Student: The target is a TrkA-N domain-containing protein from Halobacteria.

Target sequence: MWSRGTFQSPQPPDVRFDTRSILVVTGGESELDRLKAMTLSEGRHRRGDVIIAGMGVVGREVSTALSNAGFEYTTVDLVENSTTDGVGNATERQVLRVAGITDAGTMVLALPDDTATISATFAIRELNPRIEIIARANERENVSKVYRAGADYVLSIAAVSGRMLASIVLDEEILSPDTQLKLV

Starting minibinder: SRADELRRQIRRIAANVENDADIQRLVRLVEELAEALPDYEVGGLVKRGPDGKPRFKLMMMLTEEALRALAQ

Predicted structure:
Amino acid sequence: MWSRGTFQSPQPPDVRFDTRSILVVTGGESELDRLKAMTLSEGRHRRGDVIIAGMGVVGREVSTALSNAGFEYTTVDLVENSTTDGVGNATERQVLRVAGITDAGTMVLALPDDTATISATFAIRELNPRIEIIARANERENVSKVYRAGADYVLSIAAVSGRMLASIVLDEEILSPDTQLKLV
Amino acid sequence: SRADELRRQIRRIAANVENDADIQRLVRLVEELAEALPDYEVGGLVKRGPDGKPRFKLMMMLTEEALRALAQ
Repeated sequence: MWSRGTFQSPQPPDVRFDTRSILVVTGGESELDRLKAMTLSEGRHRRGDVIIAGMGVVGREVSTALSNAGFEYTTVDLVENSTTDGVGNATERQVLRVAGITDAGTMVLALPDDTATISATFAIRELNPRIEIIARANERENVSKVYRAGADYVLSIAAVSGRMLASIVLDEEILSPDTQLKLV
Repeated sequence: SRADELRRQIRRIAANVENDADIQRLVRLVEELAEALPDYEVGGLVKRGPDGKPRFKLMMMLTEEALRALAQ
């Protein structure tokens, strides 16, 4: 265990980081060090970027939370604006390829339309069998459809915030209040 | 409390999700729980289990308003 705050100055993400810490990895809290090591090793390969599709309220919340956590990402939306890296329909394969789908590690689908989410999920899974797909579903009956289309995580929304979607990207499905404050 | 009852029901059904109807029932209970806990954002997460079958998990976070009030 290397519980010292040496981990508190984390290296920038890149591929070399995966040799990690034969010498490091750790945790400030002794009882949770093993859980932190599991989180770091859970195979969010640090090779691929996160792509966020849909930059409405939810997508912007995801991007803000990821920025606050020090993660890089690419954004795709139908409407060009200051937060949009790629303009286009996320259900279209050419838009997905331009956004870097074939090399990405994670796709966050923050689309307001479940039909679009289902269609995008099918297209994304065909283009990248290994990518983790995290999707929101707005209607109860569509949760299973999004999952069967190939999404690895489907978040059903009663009062969804992008913070909850971001927590899945960060591999933290239940957050302490301290961690939640970092995402605000 | 109503919230405790709802959480128990969710846990019971989530222990053995068999079909789409179970998922829809779980999502409805999540919606009811969110109404019972206005300081929380409540969601249902469906993810792939080790056997390839869907698993359901309750997710809860304090609202931004509640979080900011706590930080003060």

All structures here are computed models, so the binding outcomes are predictions rather than measurements. What does the binder swap I23E do?

Tutor: I23E ranks far worse than the start, which remains our reference. In the binder's second helix, I23 rests against target V143, whereas the mutant cannot be placed reliably on the target. Burying a carboxylate against valine is probably too costly.

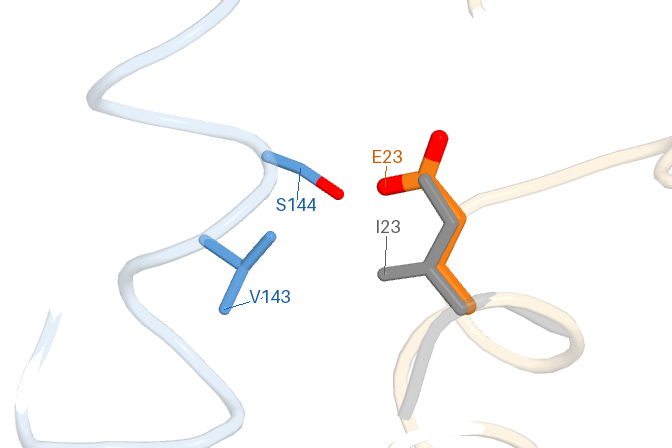
I23E is overlaid on the earlier pose, with the old side chain gray, the new one orange, and target V143 and S144 blue. The close-ups each come from a single predicted structure, whose polar contacts are dashed; the description keeps to bonds found in a majority of the models.

Student: What about L45F, in the first strand?

Tutor: L45F ranks lower. Both leucine and phenylalanine contact target Y153, L155 and I168, so the partners alone don't explain it. The larger, rigid ring may fit this hydrophobic patch less comfortably.

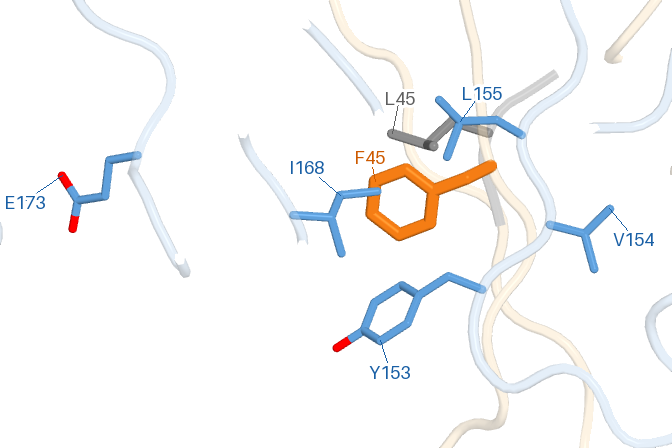
L45F is shown with target Y153, L155 and I168.

Student: How does D20Q fare, in the second helix?

Tutor: D20Q ranks about the same, so the reference keeps aspartate. Glutamine still touches target S144, but loses the hydrogen bond to it and the salt bridge to target R148. Those bonds may add little, or a new hydrogen bond from binder R48 to the backbone of target Y147 may compensate.

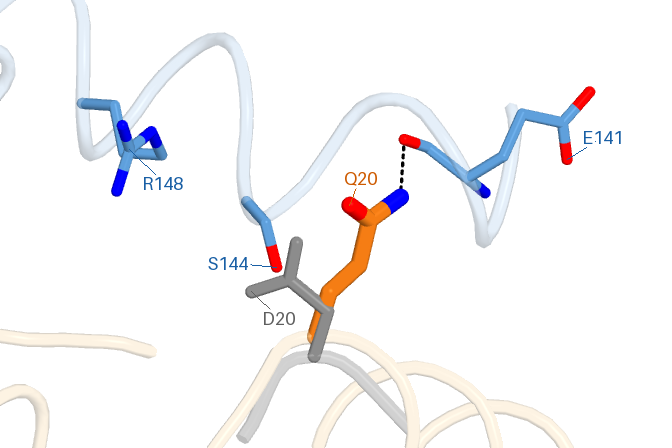
D20Q appears with target E141, S144 and R148.

Student: And E64Y, in the third helix?

Tutor: The predicted effect of E64Y is strongly negative. Binder E64 lies against target R163, and with tyrosine there is no dependable model of the complex. An acidic side chain plausibly suits that positive neighbor better than a bulky, neutral ring.

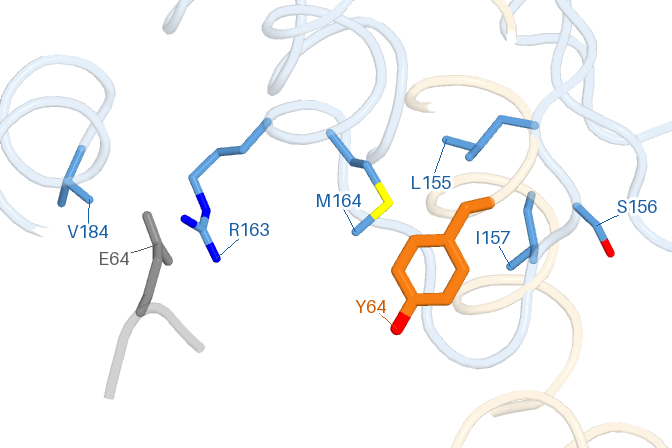
E64Y is superimposed on the earlier pose, with target R163 and M164.

Student: What happens with M59K, in the second strand?

Tutor: M59K leaves the ranking essentially unchanged and is not kept. Methionine contacts target M164 and I168, while lysine contacts M164 and I174. Lysine's long hydrocarbon stem may stand in for methionine while its charged tip stays in water.

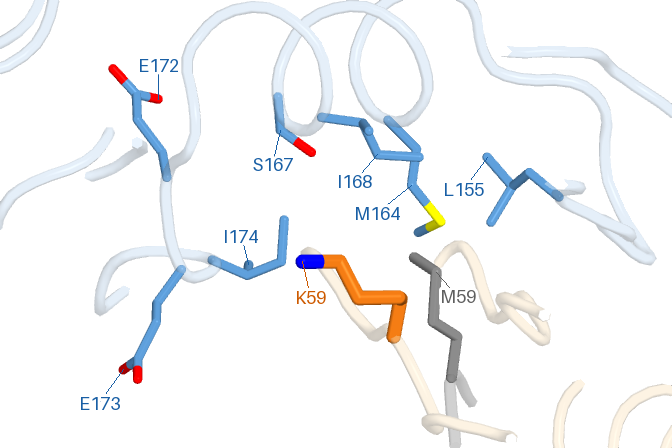
M59K is drawn with target M164, I168 and I174.

Student: And K53R, in the same strand?

Tutor: K53R ranks better and becomes the reference. Either side chain only grazes target Y147. Elsewhere, binder R28 comes near the similarly charged target R140, and binder M61 loses contact with target Q180. None of this readily explains the gain.

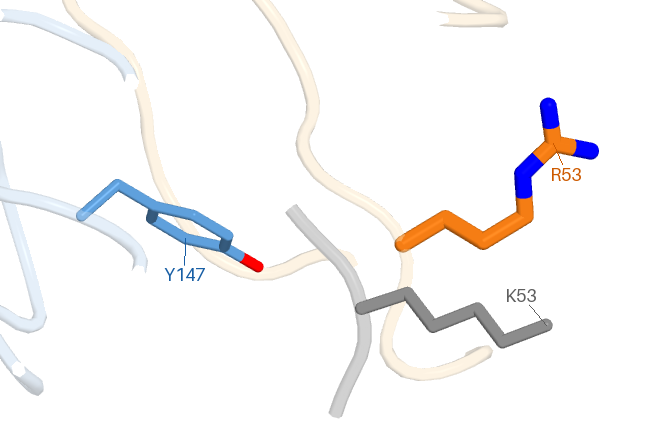
K53R is shown with target Y147.

Student: What does R11A do, in the first helix?

Tutor: R11A ranks higher, so the reference now carries it along with K53R. Neither residue has a lasting contact with the target, though the close approach of binder R28 to target R140 disappears. Alanine favors helices and removes a positive charge here, so the benefit may be indirect.

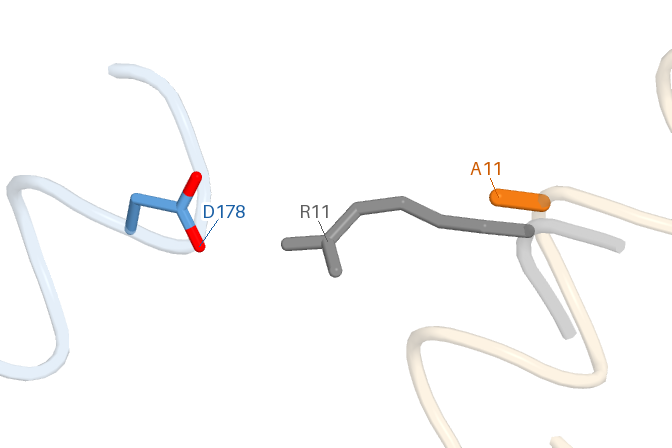
R11A appears with target D178.

Student: How about E35A, in the second helix?

Tutor: The predicted effect of E35A is neutral, and the reference stays. Neither glutamate nor alanine consistently touches the target, which suggests that this side chain matters little to the interface.

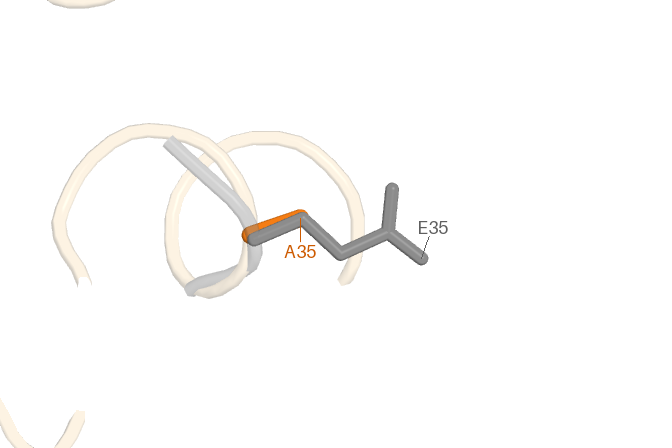
E35A is shown with no target residue close enough to draw.

Student: What comes of M61R, in the second strand?

Tutor: M61R ranks worse. Methionine nestles against target R163, M164 and I174. Arginine loses I174 and brings its positive charge beside R163. That target residue also loses its salt bridge to binder E41 and its hydrogen bond to the backbone of binder L62, and a backbone hydrogen bond between binder V42 and target A158 disappears. Repulsion seems to unsettle the whole neighborhood.

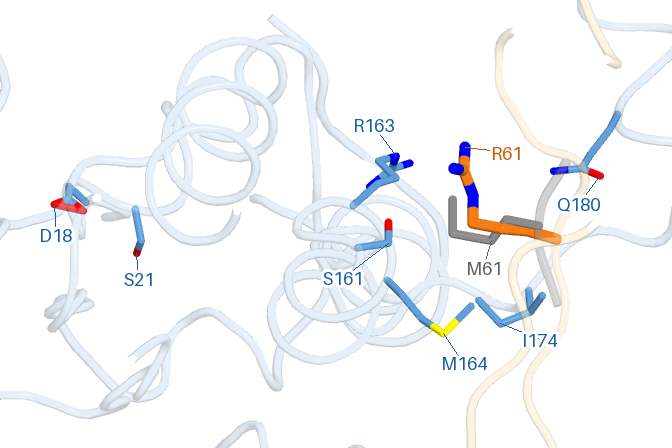
M61R is drawn with target R163, M164 and I174.

Student: And L67D, in the third helix?

Tutor: L67D has a negative predicted effect. In the reference, leucine just brushes target R163, and aspartate finds no stable partner despite its complementary charge. Aspartate is a poor helix former, so the cost may lie in the binder's own fold.

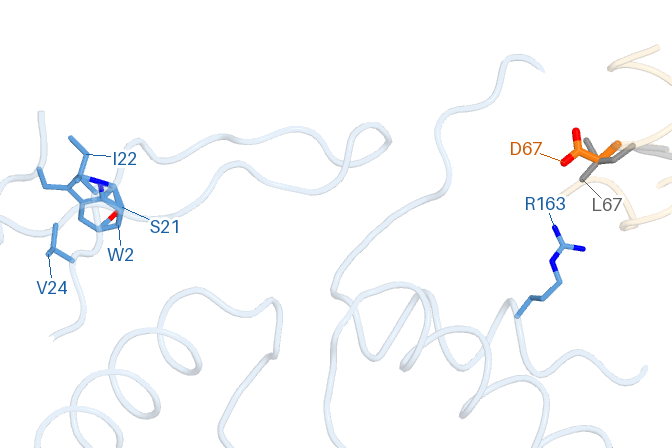
L67D appears with target S21, I22 and R163.

Student: What about R55E, in the second strand?

Tutor: R55E ranks far higher and joins K53R and R11A in the reference. Neither side chain engages the target steadily. Elsewhere, binder E41 gains contact with target A159 and binder R48 hydrogen-bonds to the backbone of target Y147, although binder R28 again approaches target R140. Reversing a charge among the binder's many basic strand residues might ease internal repulsion and steady the sheet, but that is an inference.

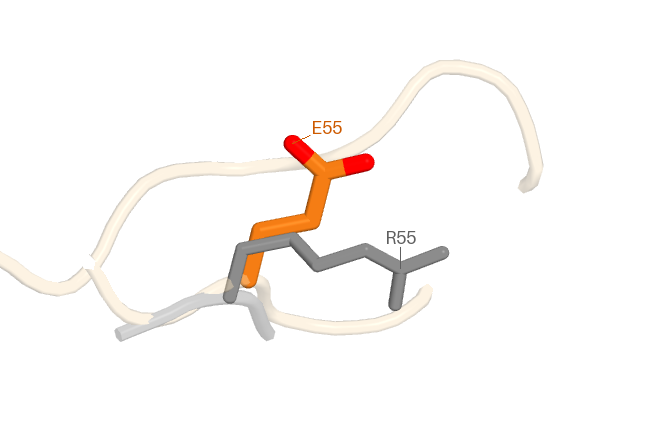
R55E is shown without target residues, as none lies near enough.

Student: How does K57E fare, in that same strand?

Tutor: K57E ranks far lower. Position 57 has no persistent target contact before or after, but the mutant loses the contact of binder E41 with target A159 and the bond from binder R48 to the backbone of target Y147. Repulsion from nearby target E173 is possible, though the contacts don't establish it.

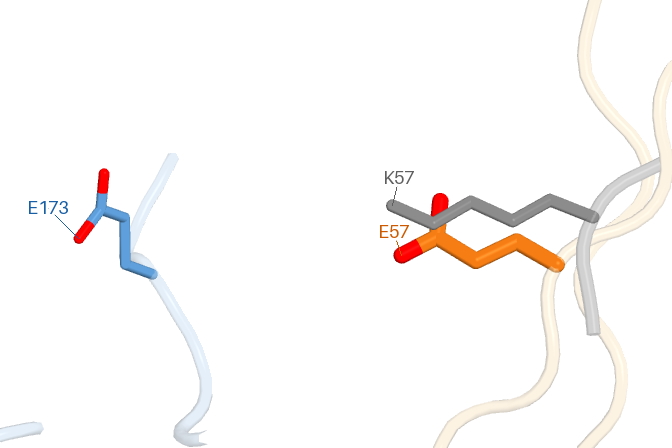
K57E is drawn with target E173.

Student: And E18R, in the loop after the first helix?

Tutor: For E18R, the predicted effect is large and negative. Neither residue holds a contact with the target, yet binder E41 slips from target A159 and binder M61 from target I174. How the swap causes so large a drop is unclear.

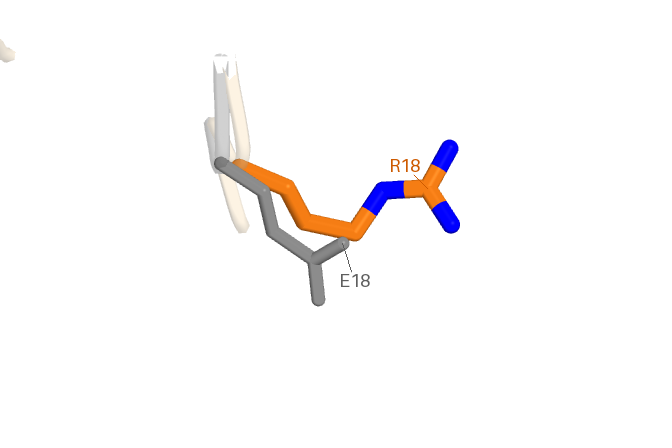
E18R is shown with the old binder overlaid on the new pose and no target residue in drawing range.

Student: What does E41Q do, in the first strand?

Tutor: E41Q ranks much worse. Glutamate touches target A159, hydrogen-bonds to S161 and forms a salt bridge with R163. Glutamine keeps the S161 bond and adds one to the backbone of target V160, but loses the A159 contact and the bridge. Binder M61 also parts from target I174. Since the two side chains are nearly the same size, the missing charge is the likely cause.

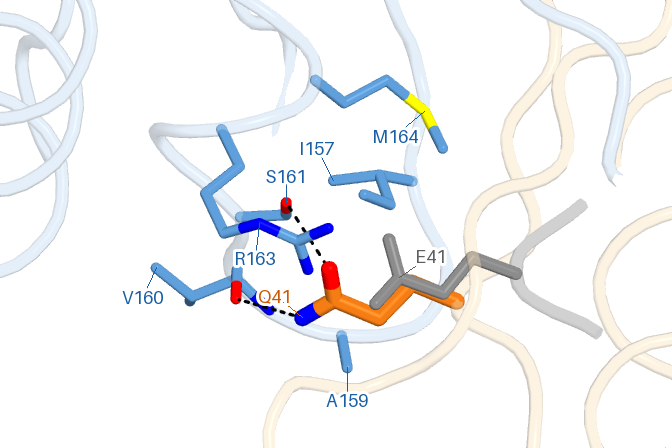
E41Q appears with target A159, V160, S161 and R163.

Student: How about Q24E, in the second helix?

Tutor: Q24E ranks much lower. Glutamine only skims target R140 and E141, whereas glutamate settles against E141, and binder E41 loses target A159. Placing one acid against another probably outweighs any attraction to R140.

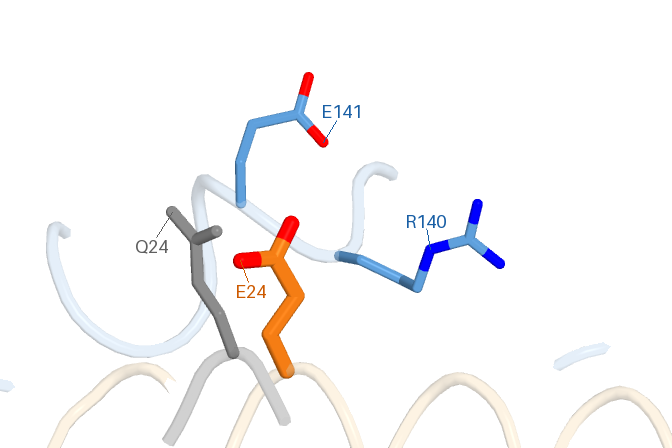
Q24E is drawn with target R140 and E141.

Student: And V42I, in the first strand?

Tutor: V42I has a strongly negative predicted effect. Both residues make only glancing contact with target S156, I157, A158 and M164. Binder L70 gains contact with target V184, while binder E41 loses target A159 and binder M61 loses target I174. The extra carbon may shift how the strand sits, though its own contacts don't explain the drop.

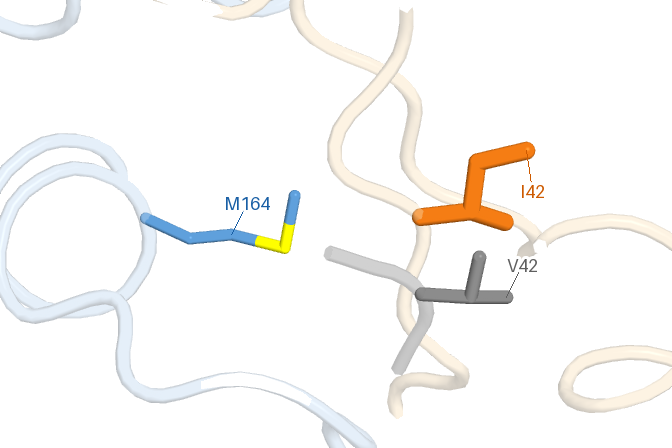
V42I is shown with target M164.

Student: Which design ranks highest overall?

Tutor: The mutant carrying R11A, K53R and R55E, which ranks far better than the start and has a confidently predicted interface.

Its sequence is: SRADELRRQIARIAANVENDADIQRLVRLVEELAEALPDYEVGGLVKRGPDGRPEFKLMMMLTEEALRALAQ

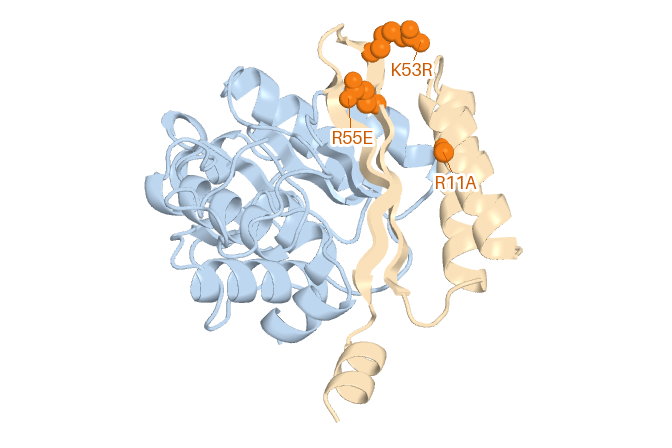
The whole final complex shows the target in pale blue and the binder in pale orange, with R11A, K53R and R55E as orange spheres.

Student: So what does this target want from a binder?

Tutor: The predictions favor a strand that pairs with the target's sheet, with backbone hydrogen bonds from binder G44, V46 and R48 to target S156, V154 and D152, respectively. Hydrophobic side chains surround that pairing. Binder I23, V27 and V46 cover target V143, binder V46 and P54 meet target Y147, and binder L45 lies against target Y153, L155 and I168. Fit appears to matter more than bulk, as leucine is preferred to phenylalanine at binder position 45 and valine to isoleucine at 42.

Around target R163, the models favor glutamate at binder positions 41 and 64 and an uncharged, flexible methionine at 61. Binder E31 and D20 form salt bridges with target R140 and R148, though position 20 tolerates glutamine, just as 59 tolerates lysine and 35 alanine.

Binder positions with little or no target contact also count. The predictions prefer A11, R53 and E55 while retaining E18, K57 and L67, so simply making the binder more acidic is no general rule. For predicted binding, avoid a carboxylate against target V143 or E141, a positive charge beside target R163, extra bulk at binder positions 42 and 45, and loss of the acids that face R163.